# Recognition of 6-carboxy-5,6,7,8-tetrahydropterin synthase by an antibody Fv

The surface covered by this antibody Fv lies on 6-carboxy-5,6,7,8-tetrahydropterin synthase from Bacteroidota. Built mostly from loops and helices, it presents carboxylates, exposed backbone and patches of nonpolar side chains.

Target sequence: MKIYSDFMISITKEFSFETAHRISNHPASCKHIHGHSYRLFVTVSADEIQENDMIIDFKELKQIINEKVIKTFDHALVLKRNDENTKLAQNIDSNIFWMEFEPTVERLLDYIRKQIQNSLAEPVFLKKLKLYETATSFGEWEK

Starting binder: VH: QVQLQESGPGLVKPSETLSLTCTVSGFSVSNGNWHWVRQAPGKGLEWLGVISALGTTKYNTPFTSRLTISVDTSKNQFSLKLSSVTAADTAVYYCARSEDMAFVHWGQGTLVTVSS VL: EIVLTQSPDFQSVTPKEKVTITCRASQSVRNRLHWYQQKPDQSPKLLIKHVSELESGIPSRFSGSGSGTDFTLTINSLEAEDAATYYCQQARTYPRTFGQGTKLEIK

A model of the two together, with the target as the first chain:
């Protein structure tokens, strides 16, 4: 049987996580530890609708994102690995995730992209990510 | 940095099962999409199948009844079993990792000969 | 299953010349077309993914073009080290399929 399609369909699922961070060299308020209610929109696609009539089961997508993204960031403090932050963290009893870059929306988005891309089963691919840091401010990766 | 290495017997008798293992270093088999591809002597490349990080498999049509691909996360390996082999199954067998559906990393290949 | 037909099967070429290899798909593969180089006794190596995206570490003399069913790999100034067999591969549908290969030799 030959399966043929001239169009592509994508599907999107929203996730949220509560993450604290700081931008250690920021000249203003972002230098202090603060939190955001992040909203992450994950868009995936495939060249063909699969034989089960889906791009991917939303439950499977949920499992991947929960394992690769939510578990890392939800209720976590995210810090760039440097001497200042290491000293700051000595007396913090919290779930700390260390990054090699300041945990800006751009760097969080890039990290999240890599985690998701490595975890998607062929033939499904990551098409777009949108990460809201506030209700009105977001980073976006596409393609 | 990511390296793949095939291992297994180089000689298999007709009607028996060809069994190969791919050992992965520099990357977790719990992520990614892992393939087997073969190449008969002097011939082109033939895709055999894939296993995903979630254990989902797809096999090339002629092999659906004979091929099993599996993952061993404790050893960071994935493997191939091809049953009821004949001389037509003599080939160099490659393991590969795909990224964006392209084969970005390949093992060095291992020759398996099917002969009495 | 999508059949990929390469042309030519074999070509003897002089260093510094431009070489063109074609790959024709039996049906559209959109941009899911990749090129690999395989030198004697070596594993295939990814050169170009998605028609025209040059893989990291691959010399800029390699380029790819095309869409849908007709694709081309170009080597703009052949080097002796480019003697190899070249394969196209489609990734739009399962099973994944390869072209039959194009062998390049140095005159």
């Amino acid at each position: 049987m030959k399966i043929y399609s001239d169009f592509m369909i994508s599907i999107t699922k929203e996730f949220s996580f509560e993450t604290a961070h700081r931008i250690s060299n920021h000249p203003a308020s972002c230098k202090h530890i603060h939190g955001h209610s992040y909203r992450l929109f994950v868009t995936v696609s495939a060249d063909e609708i699969q034989e089960n009539d889906m791009i991917i089961d939303f439950k499977e997508l949920k499992q991947i994102i929960n394992e690769k993204v939510i578990k890392t960031f939800d209720h976590a403090l995210v810090l760039k690995r440097n001497d200042e932050n290491t000293k700051l963290a000595q007396n913090i009893d919290s779930n700390i995730f260390w990054m090699e870059f300041e945990p800006t929306v751009e760097r969080l988005l890039d990290y999240i992209r890599k985690q998701i891309q490595n975890s998607l089963a062929e033939p499904v691919f990551l098409k777009k990510l949108k990460l809201y840091e506030t209700a009105t401010s977001f980073g976006e990766w596409e393609k | 940095q990511v390296q793949l290495q095939e291992s297994g017997p180089g000689l298999v008798k007709p009607s028996e099962t060809l069994s190969l293992t791919c050992t992965v270093s520099g990357f977790s088999v719990s992520n990614g999409n892992w393939h087997w591809v073969r190449q008969a002597p002097g011939k082109g490349l033939e895709w055999l199948g894939v296993i995903s990080a979630l254990g989902t498999t797809k096999y090339n049509t002629p092999f659906t009844s004979r091929l099993t691909i599996s993952v061993d996360t404790s050893k960071n390996q994935f493997s191939l079993k091809l049953s009821s082999v004949t001389a037509a199954d003599t080939a160099v067998y490659y393991c590969a990792r795909s990224e964006d559906m392209a084969f970005v990393h390949w093992g060095q290949g291992t020759l398996v000969t099917v002969s009495s | 299953e999508i059949v990929l037909t390469q042309s030519p099967d074999f070509q003897s070429v002089t260093p510094k010349e431009k070489v063109t290899i074609t790959c024709r798909a039996s049906q559209s593969v959109r941009n899911r077309l990749h090129w690999y180089q395989q030198k004697p006794d070596q594993s295939p190596k990814l050169l170009i993914k998605h028609v025209s995206e040059l893989e990291s570490g691959i010399p800029s003399r390699f380029s790819g073009s095309g869409s849908g069913t007709d694709f081309t790999l170009t080597i703009n100034s052949l080097e002796a080290e480019d003697a190899a067999t070249y394969y196209c591969q489609q990734a739009r549908t399962y099973p994944r399929t390869f072209g039959q290969g194009t062998k390049l030799e140095i005159k």

Residues are numbered sequentially along each chain, not by an antibody convention. All structures and binding outcomes here are predictions, with no experimental measurements behind them. Each variant is made from, and compared with, the best design so far, called the baseline.

## Heavy-chain D100Y

Heavy-chain Asp100, in CDR-H3, has no lasting contact with the target. The predicted consequence of D100Y is improved binding, and the variant becomes the baseline.

The tyrosine lies against target Gln117, Phe125 and Lys143, hydrogen-bonding to Gln117 and the Leu126 backbone. Its ring probably reaches surface that the short aspartate leaves unused.

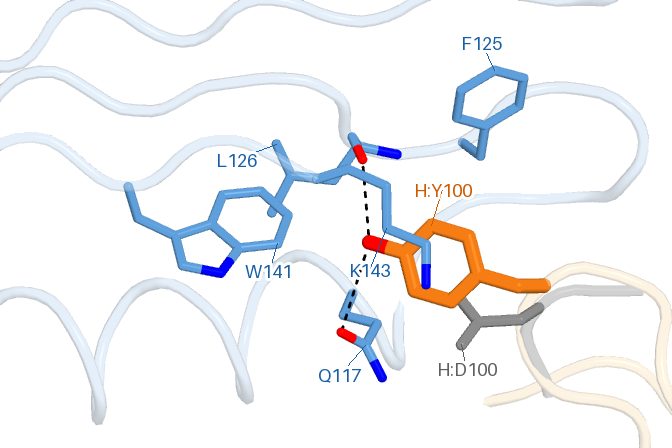
Heavy-chain D100Y, with the old side chain gray, the new one orange, and target residues including Gln117, Phe125 and Lys143 blue. Dashes in these pictures mark polar contacts in a single prediction; a bond that most other predictions lack is treated as absent in the text.

## Light-chain R32H and H50D

Light-chain Arg32 (CDR-L1) forms a salt bridge with target Asp47, while light-chain His50 (CDR-L2) grazes target Lys143. With R32H and H50D, the binder is predicted to bind less tightly, so the baseline stands.

The new histidine hydrogen-bonds to Asp47, and the new aspartate pairs with Lys143. The added salt bridge may not repay the lost one.

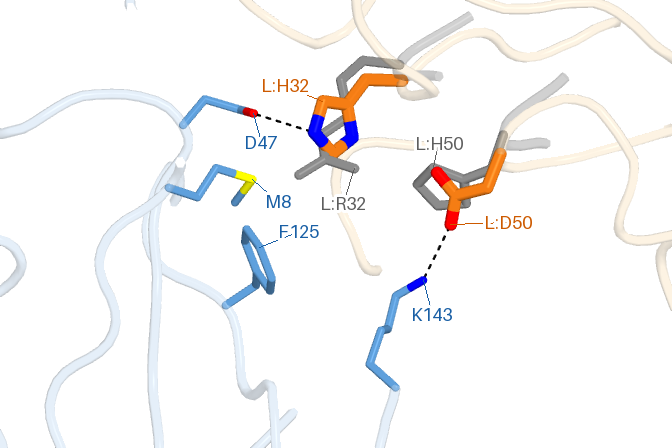
Light-chain R32H and H50D with target Asp47, Phe125 and Lys143.

## Light-chain R32M, R92L and Y94I

Besides light-chain Arg32, this variant replaces two CDR-L3 residues. Arg92 pairs with target Glu48, touches Tyr4 and Asp47, and hydrogen-bonds to the Ser5 backbone. Light-chain Tyr94 hydrogen-bonds to target Glu122 and rests on Pro123. The variant is expected to lose much of its affinity and is set aside.

No reliable binding geometry emerges, plausibly because nonpolar side chains cannot satisfy the target's carboxylates.

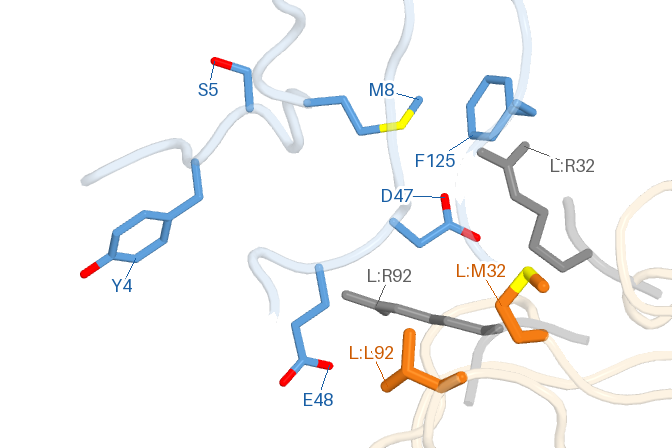
Light-chain R92L and R32M with target Ser5, Asp47 and Glu48.

## Heavy-chain Y100K

Heavy-chain Tyr100 contacts target Gln117, Phe125, Leu126 and Lys143. For Y100K, the computed consequence is far weaker binding, and tyrosine stays.

The complex cannot be modelled with confidence. Lysine lacks the ring's broad packing face and may also be repelled by target Lys143.

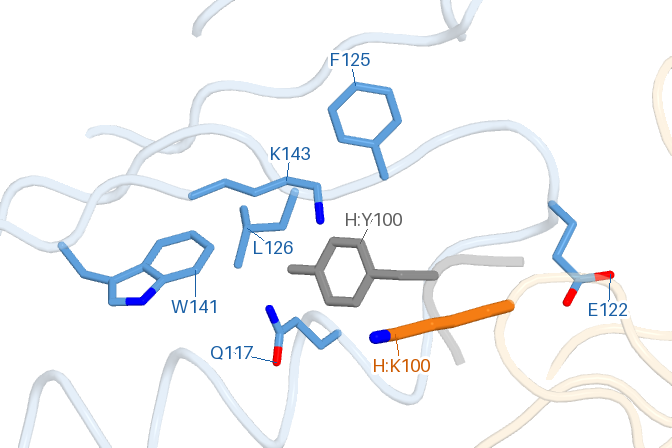
Heavy-chain Y100K with target Gln117, Phe125 and Lys143.

## Light-chain R92W

Light-chain Arg92, partner of target Glu48 and the Ser5 backbone, now changes alone. With R92W, the binder is predicted to bind much less tightly, and arginine is retained.

The binder's placement becomes uncertain. Aromatic bulk seems a poor replacement for a charged hydrogen-bond donor beside this acidic loop.

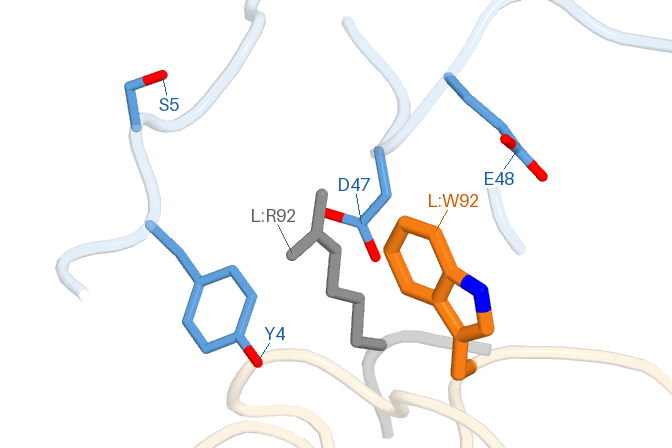
Light-chain R92W with target Tyr4, Ser5, Asp47 and Glu48.

## Heavy-chain L54M with light-chain T93W and R96K

Heavy-chain Leu54 (CDR-H2) touches target Glu60. In CDR-L3, Thr93 touches target Tyr4, and light-chain Arg96 pairs with target Glu122. The variant is expected to gain affinity, and all three substitutions enter the baseline.

The methionine settles against helical target residues Gln63 and Ile64, the tryptophan spans Tyr4 and Glu48, and the lysine preserves the Glu122 salt bridge. Broader packing is a likely explanation, although no single substitution can be credited.

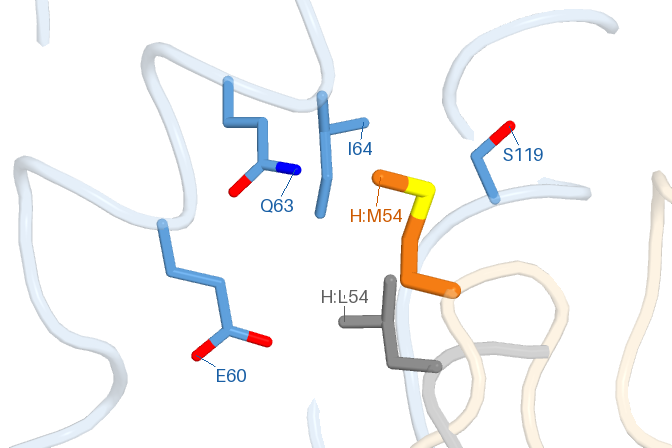
Heavy-chain L54M with target Glu60, Gln63 and Ile64.

## Light-chain W93R and K96R

Light-chain Trp93 covers target Tyr4 and Glu48, and light-chain Lys96 pairs with target Glu122. Together, W93R and the reversion K96R worsen predicted binding, so neither is kept.

The arginines form salt bridges with Glu48 and Glu122, respectively. Since position 96 keeps its partner, lost tryptophan packing is the likelier cause, though it is not isolated.

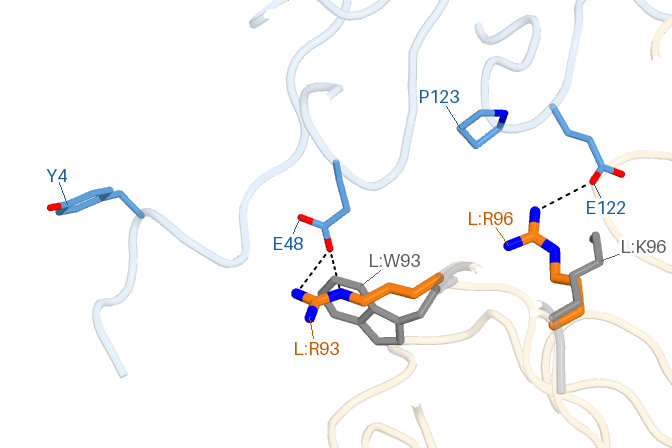
Light-chain W93R and K96R with target Tyr4, Glu48 and Glu122.

## Heavy-chain E99Q with light-chain R32Y

Heavy-chain Glu99 (CDR-H3) has no persistent partner in the baseline, whereas light-chain Arg32 pairs with target Asp47. With E99Q and R32Y, the modelled binder holds the target far less tightly, and the baseline is unchanged.

No dependable arrangement is found. Loss of the positive charge facing Asp47 is a reasonable suspect.

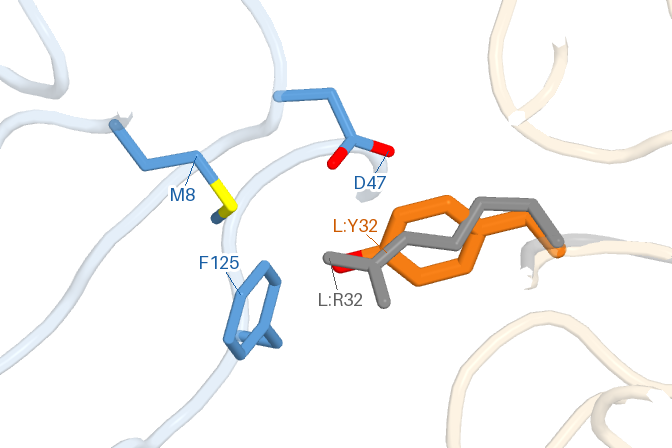
Light-chain R32Y, superimposed on the earlier design's pose, with target Met8, Asp47 and Phe125.

## Light-chain R30S and R32A

Both CDR-L1 arginines pair with target Asp47. Light-chain Arg30 also touches target Met8 and hydrogen-bonds to the backbone at Ser5, Phe7 and Asp47. The variant is expected to lose affinity sharply and is discarded.

Its contacts cannot be assigned reliably, but serine and alanine are uncharged and probably too short to rebuild this network.

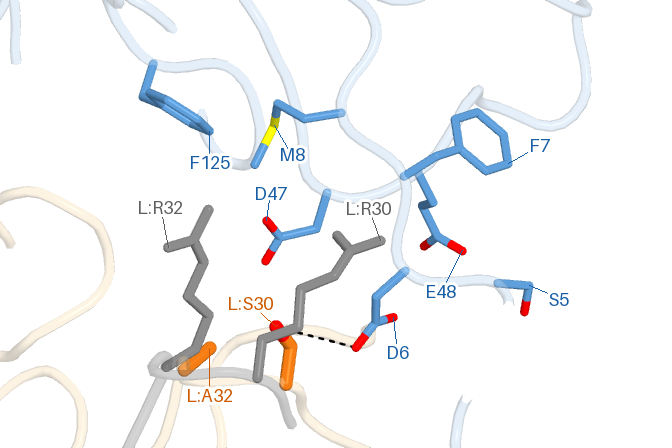
Light-chain R30S and R32A with target Ser5, Phe7, Met8 and Asp47.

## Heavy-chain T56K

Heavy-chain Thr56, in CDR-H2, only brushes target Glu60 and Ala121. The prediction for T56K is that binding holds roughly level, and the baseline keeps threonine.

The lysine pairs with Glu60 and leans on Ala121. The cost of desolvating and ordering it may cancel the benefit.

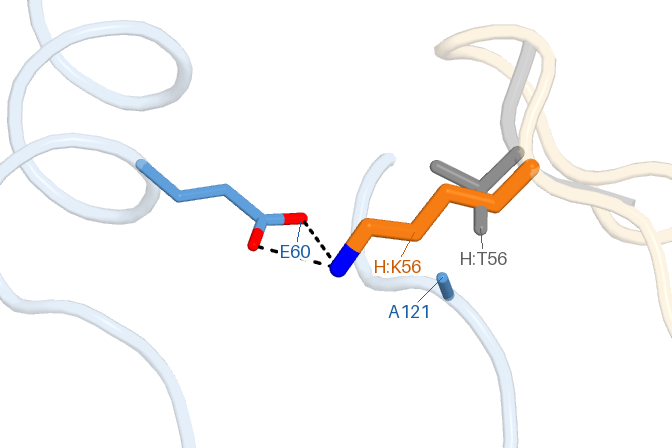
Heavy-chain T56K with target Glu60 and Ala121.

## Heavy-chain A53H with light-chain R32F

Heavy-chain Ala53 (CDR-H2) scarcely reaches target Asn118 and Ser119, while light-chain Arg32 engages target Asp47. With A53H and R32F, the binder is predicted to bind far less tightly, and both are dropped.

The histidine hydrogen-bonds to the Ser119 backbone, while the phenylalanine meets target Phe125 instead of Asp47. Heavy-chain His35 also loses its hydrogen bond to target Glu122. The new contacts apparently fail to offset these losses.

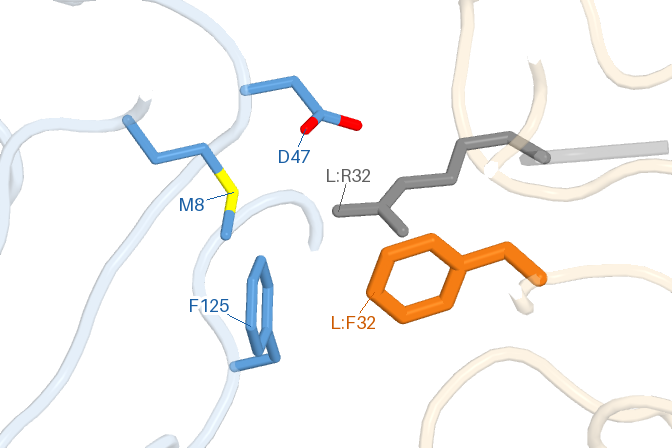
Light-chain R32F with target Met8, Asp47 and Phe125.

## Heavy-chain N33R and M101L with light-chain R32K

Heavy-chain Asn33 (CDR-H1) hydrogen-bonds to the target backbone at Leu120 and Glu122. Heavy-chain Met101 (CDR-H3) rests on target Glu122, Pro123 and Phe125, and light-chain Arg32 pairs with target Asp47. The variant is expected to suffer a large loss of affinity and is not adopted.

No convincing complex results. Arginine may be too large for the asparagine's place, although either accompanying substitution could contribute.

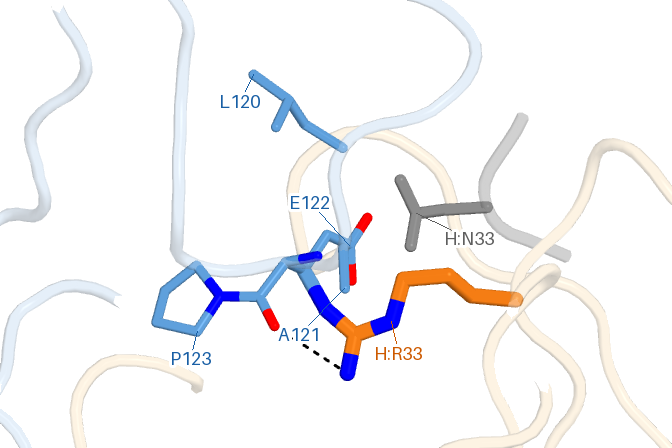
Heavy-chain N33R with target Leu120, Ala121, Glu122 and Pro123.

## Heavy-chain F27Y, A53T and Y100I

Heavy-chain Phe27 (CDR-H1) and Ala53 lightly touch target Asn118, the alanine also grazing Ser119. Heavy-chain Tyr100 contacts target Gln117, Phe125, Leu126 and Lys143. The computed consequence of these substitutions is weaker binding, leaving the baseline in place.

The new tyrosine and threonine pack against Asn118 and Ser119, respectively, but the isoleucine retains only Lys143. Losing the ring at position 100 probably outweighs those gains.

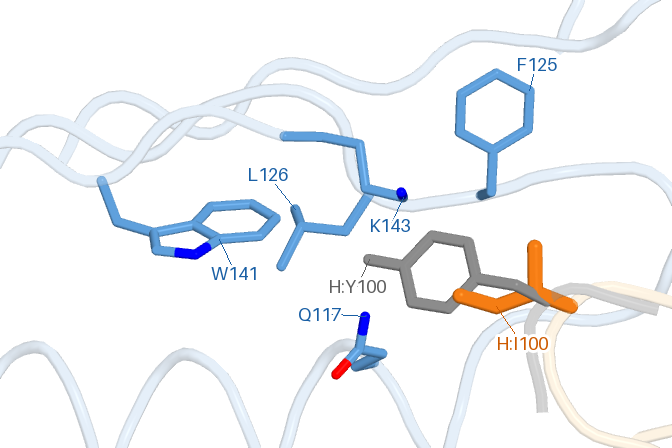
Heavy-chain Y100I with target Gln117, Phe125, Leu126 and Lys143.

## Heavy-chain F27L and F103E

Heavy-chain Phe27 skims target Asn118, and heavy-chain Phe103 (CDR-H3) makes no sustained target contact. With F27L and F103E, the binder is predicted to bind more tightly, and both are carried forward.

The leucine has no steady partner, and the glutamate sits near the like charge of target Glu122. Heavy-chain Ser30 gains hydrogen bonds to target Lys68 and Ser119, while several other contacts disappear. These changes do not readily explain the improvement.

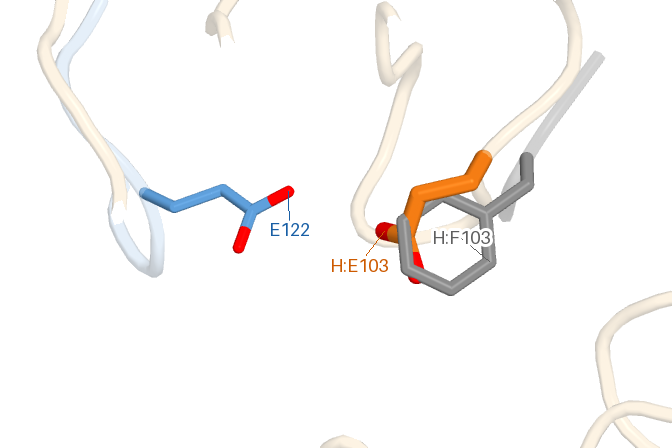
Heavy-chain F103E with target Glu122.

## The resulting design

The best design combines heavy-chain F27L, L54M, D100Y and F103E with light-chain T93W and R96K. Its interface is modelled with confidence, and its predicted binding is far better than the starting design's.

Final binder: VH: QVQLQESGPGLVKPSETLSLTCTVSGLSVSNGNWHWVRQAPGKGLEWLGVISAMGTTKYNTPFTSRLTISVDTSKNQFSLKLSSVTAADTAVYYCARSEYMAEVHWGQGTLVTVSS VL: EIVLTQSPDFQSVTPKEKVTITCRASQSVRNRLHWYQQKPDQSPKLLIKHVSELESGIPSRFSGSGSGTDFTLTINSLEAEDAATYYCQQARWYPKTFGQGTKLEIK

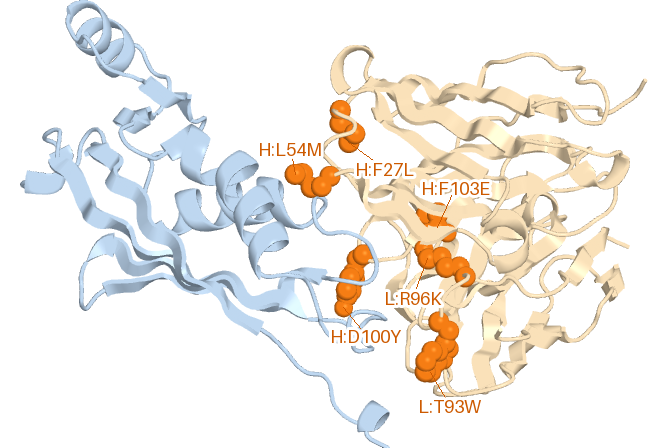
The whole final complex, with the target pale blue, the binder pale orange and side chains that differ from the start as orange spheres.

## What this target wants from a binder

The predictions favor arginines at light-chain positions 30, 32 and 92, facing target Asp47, Glu48 and nearby backbone. Only position 92 is tested alone, but every variant replacing Arg32 fares worse.

Around target Glu122, the favored design supplies hydrogen bonds from heavy-chain Asn33, His35 and Ser98 and light-chain Tyr94, plus a positive charge at light-chain position 96. For packing, the clearest preference is tyrosine at heavy-chain position 100, against target Phe125 and Lys143. Heavy-chain Met54 and light-chain Trp93 extend the packing, though their support comes from combined substitutions.

The predictions argue against trading the three arginines for neutral side chains, replacing heavy-chain Tyr100 with a charged or aliphatic residue, or assuming that an extra salt bridge will strengthen binding.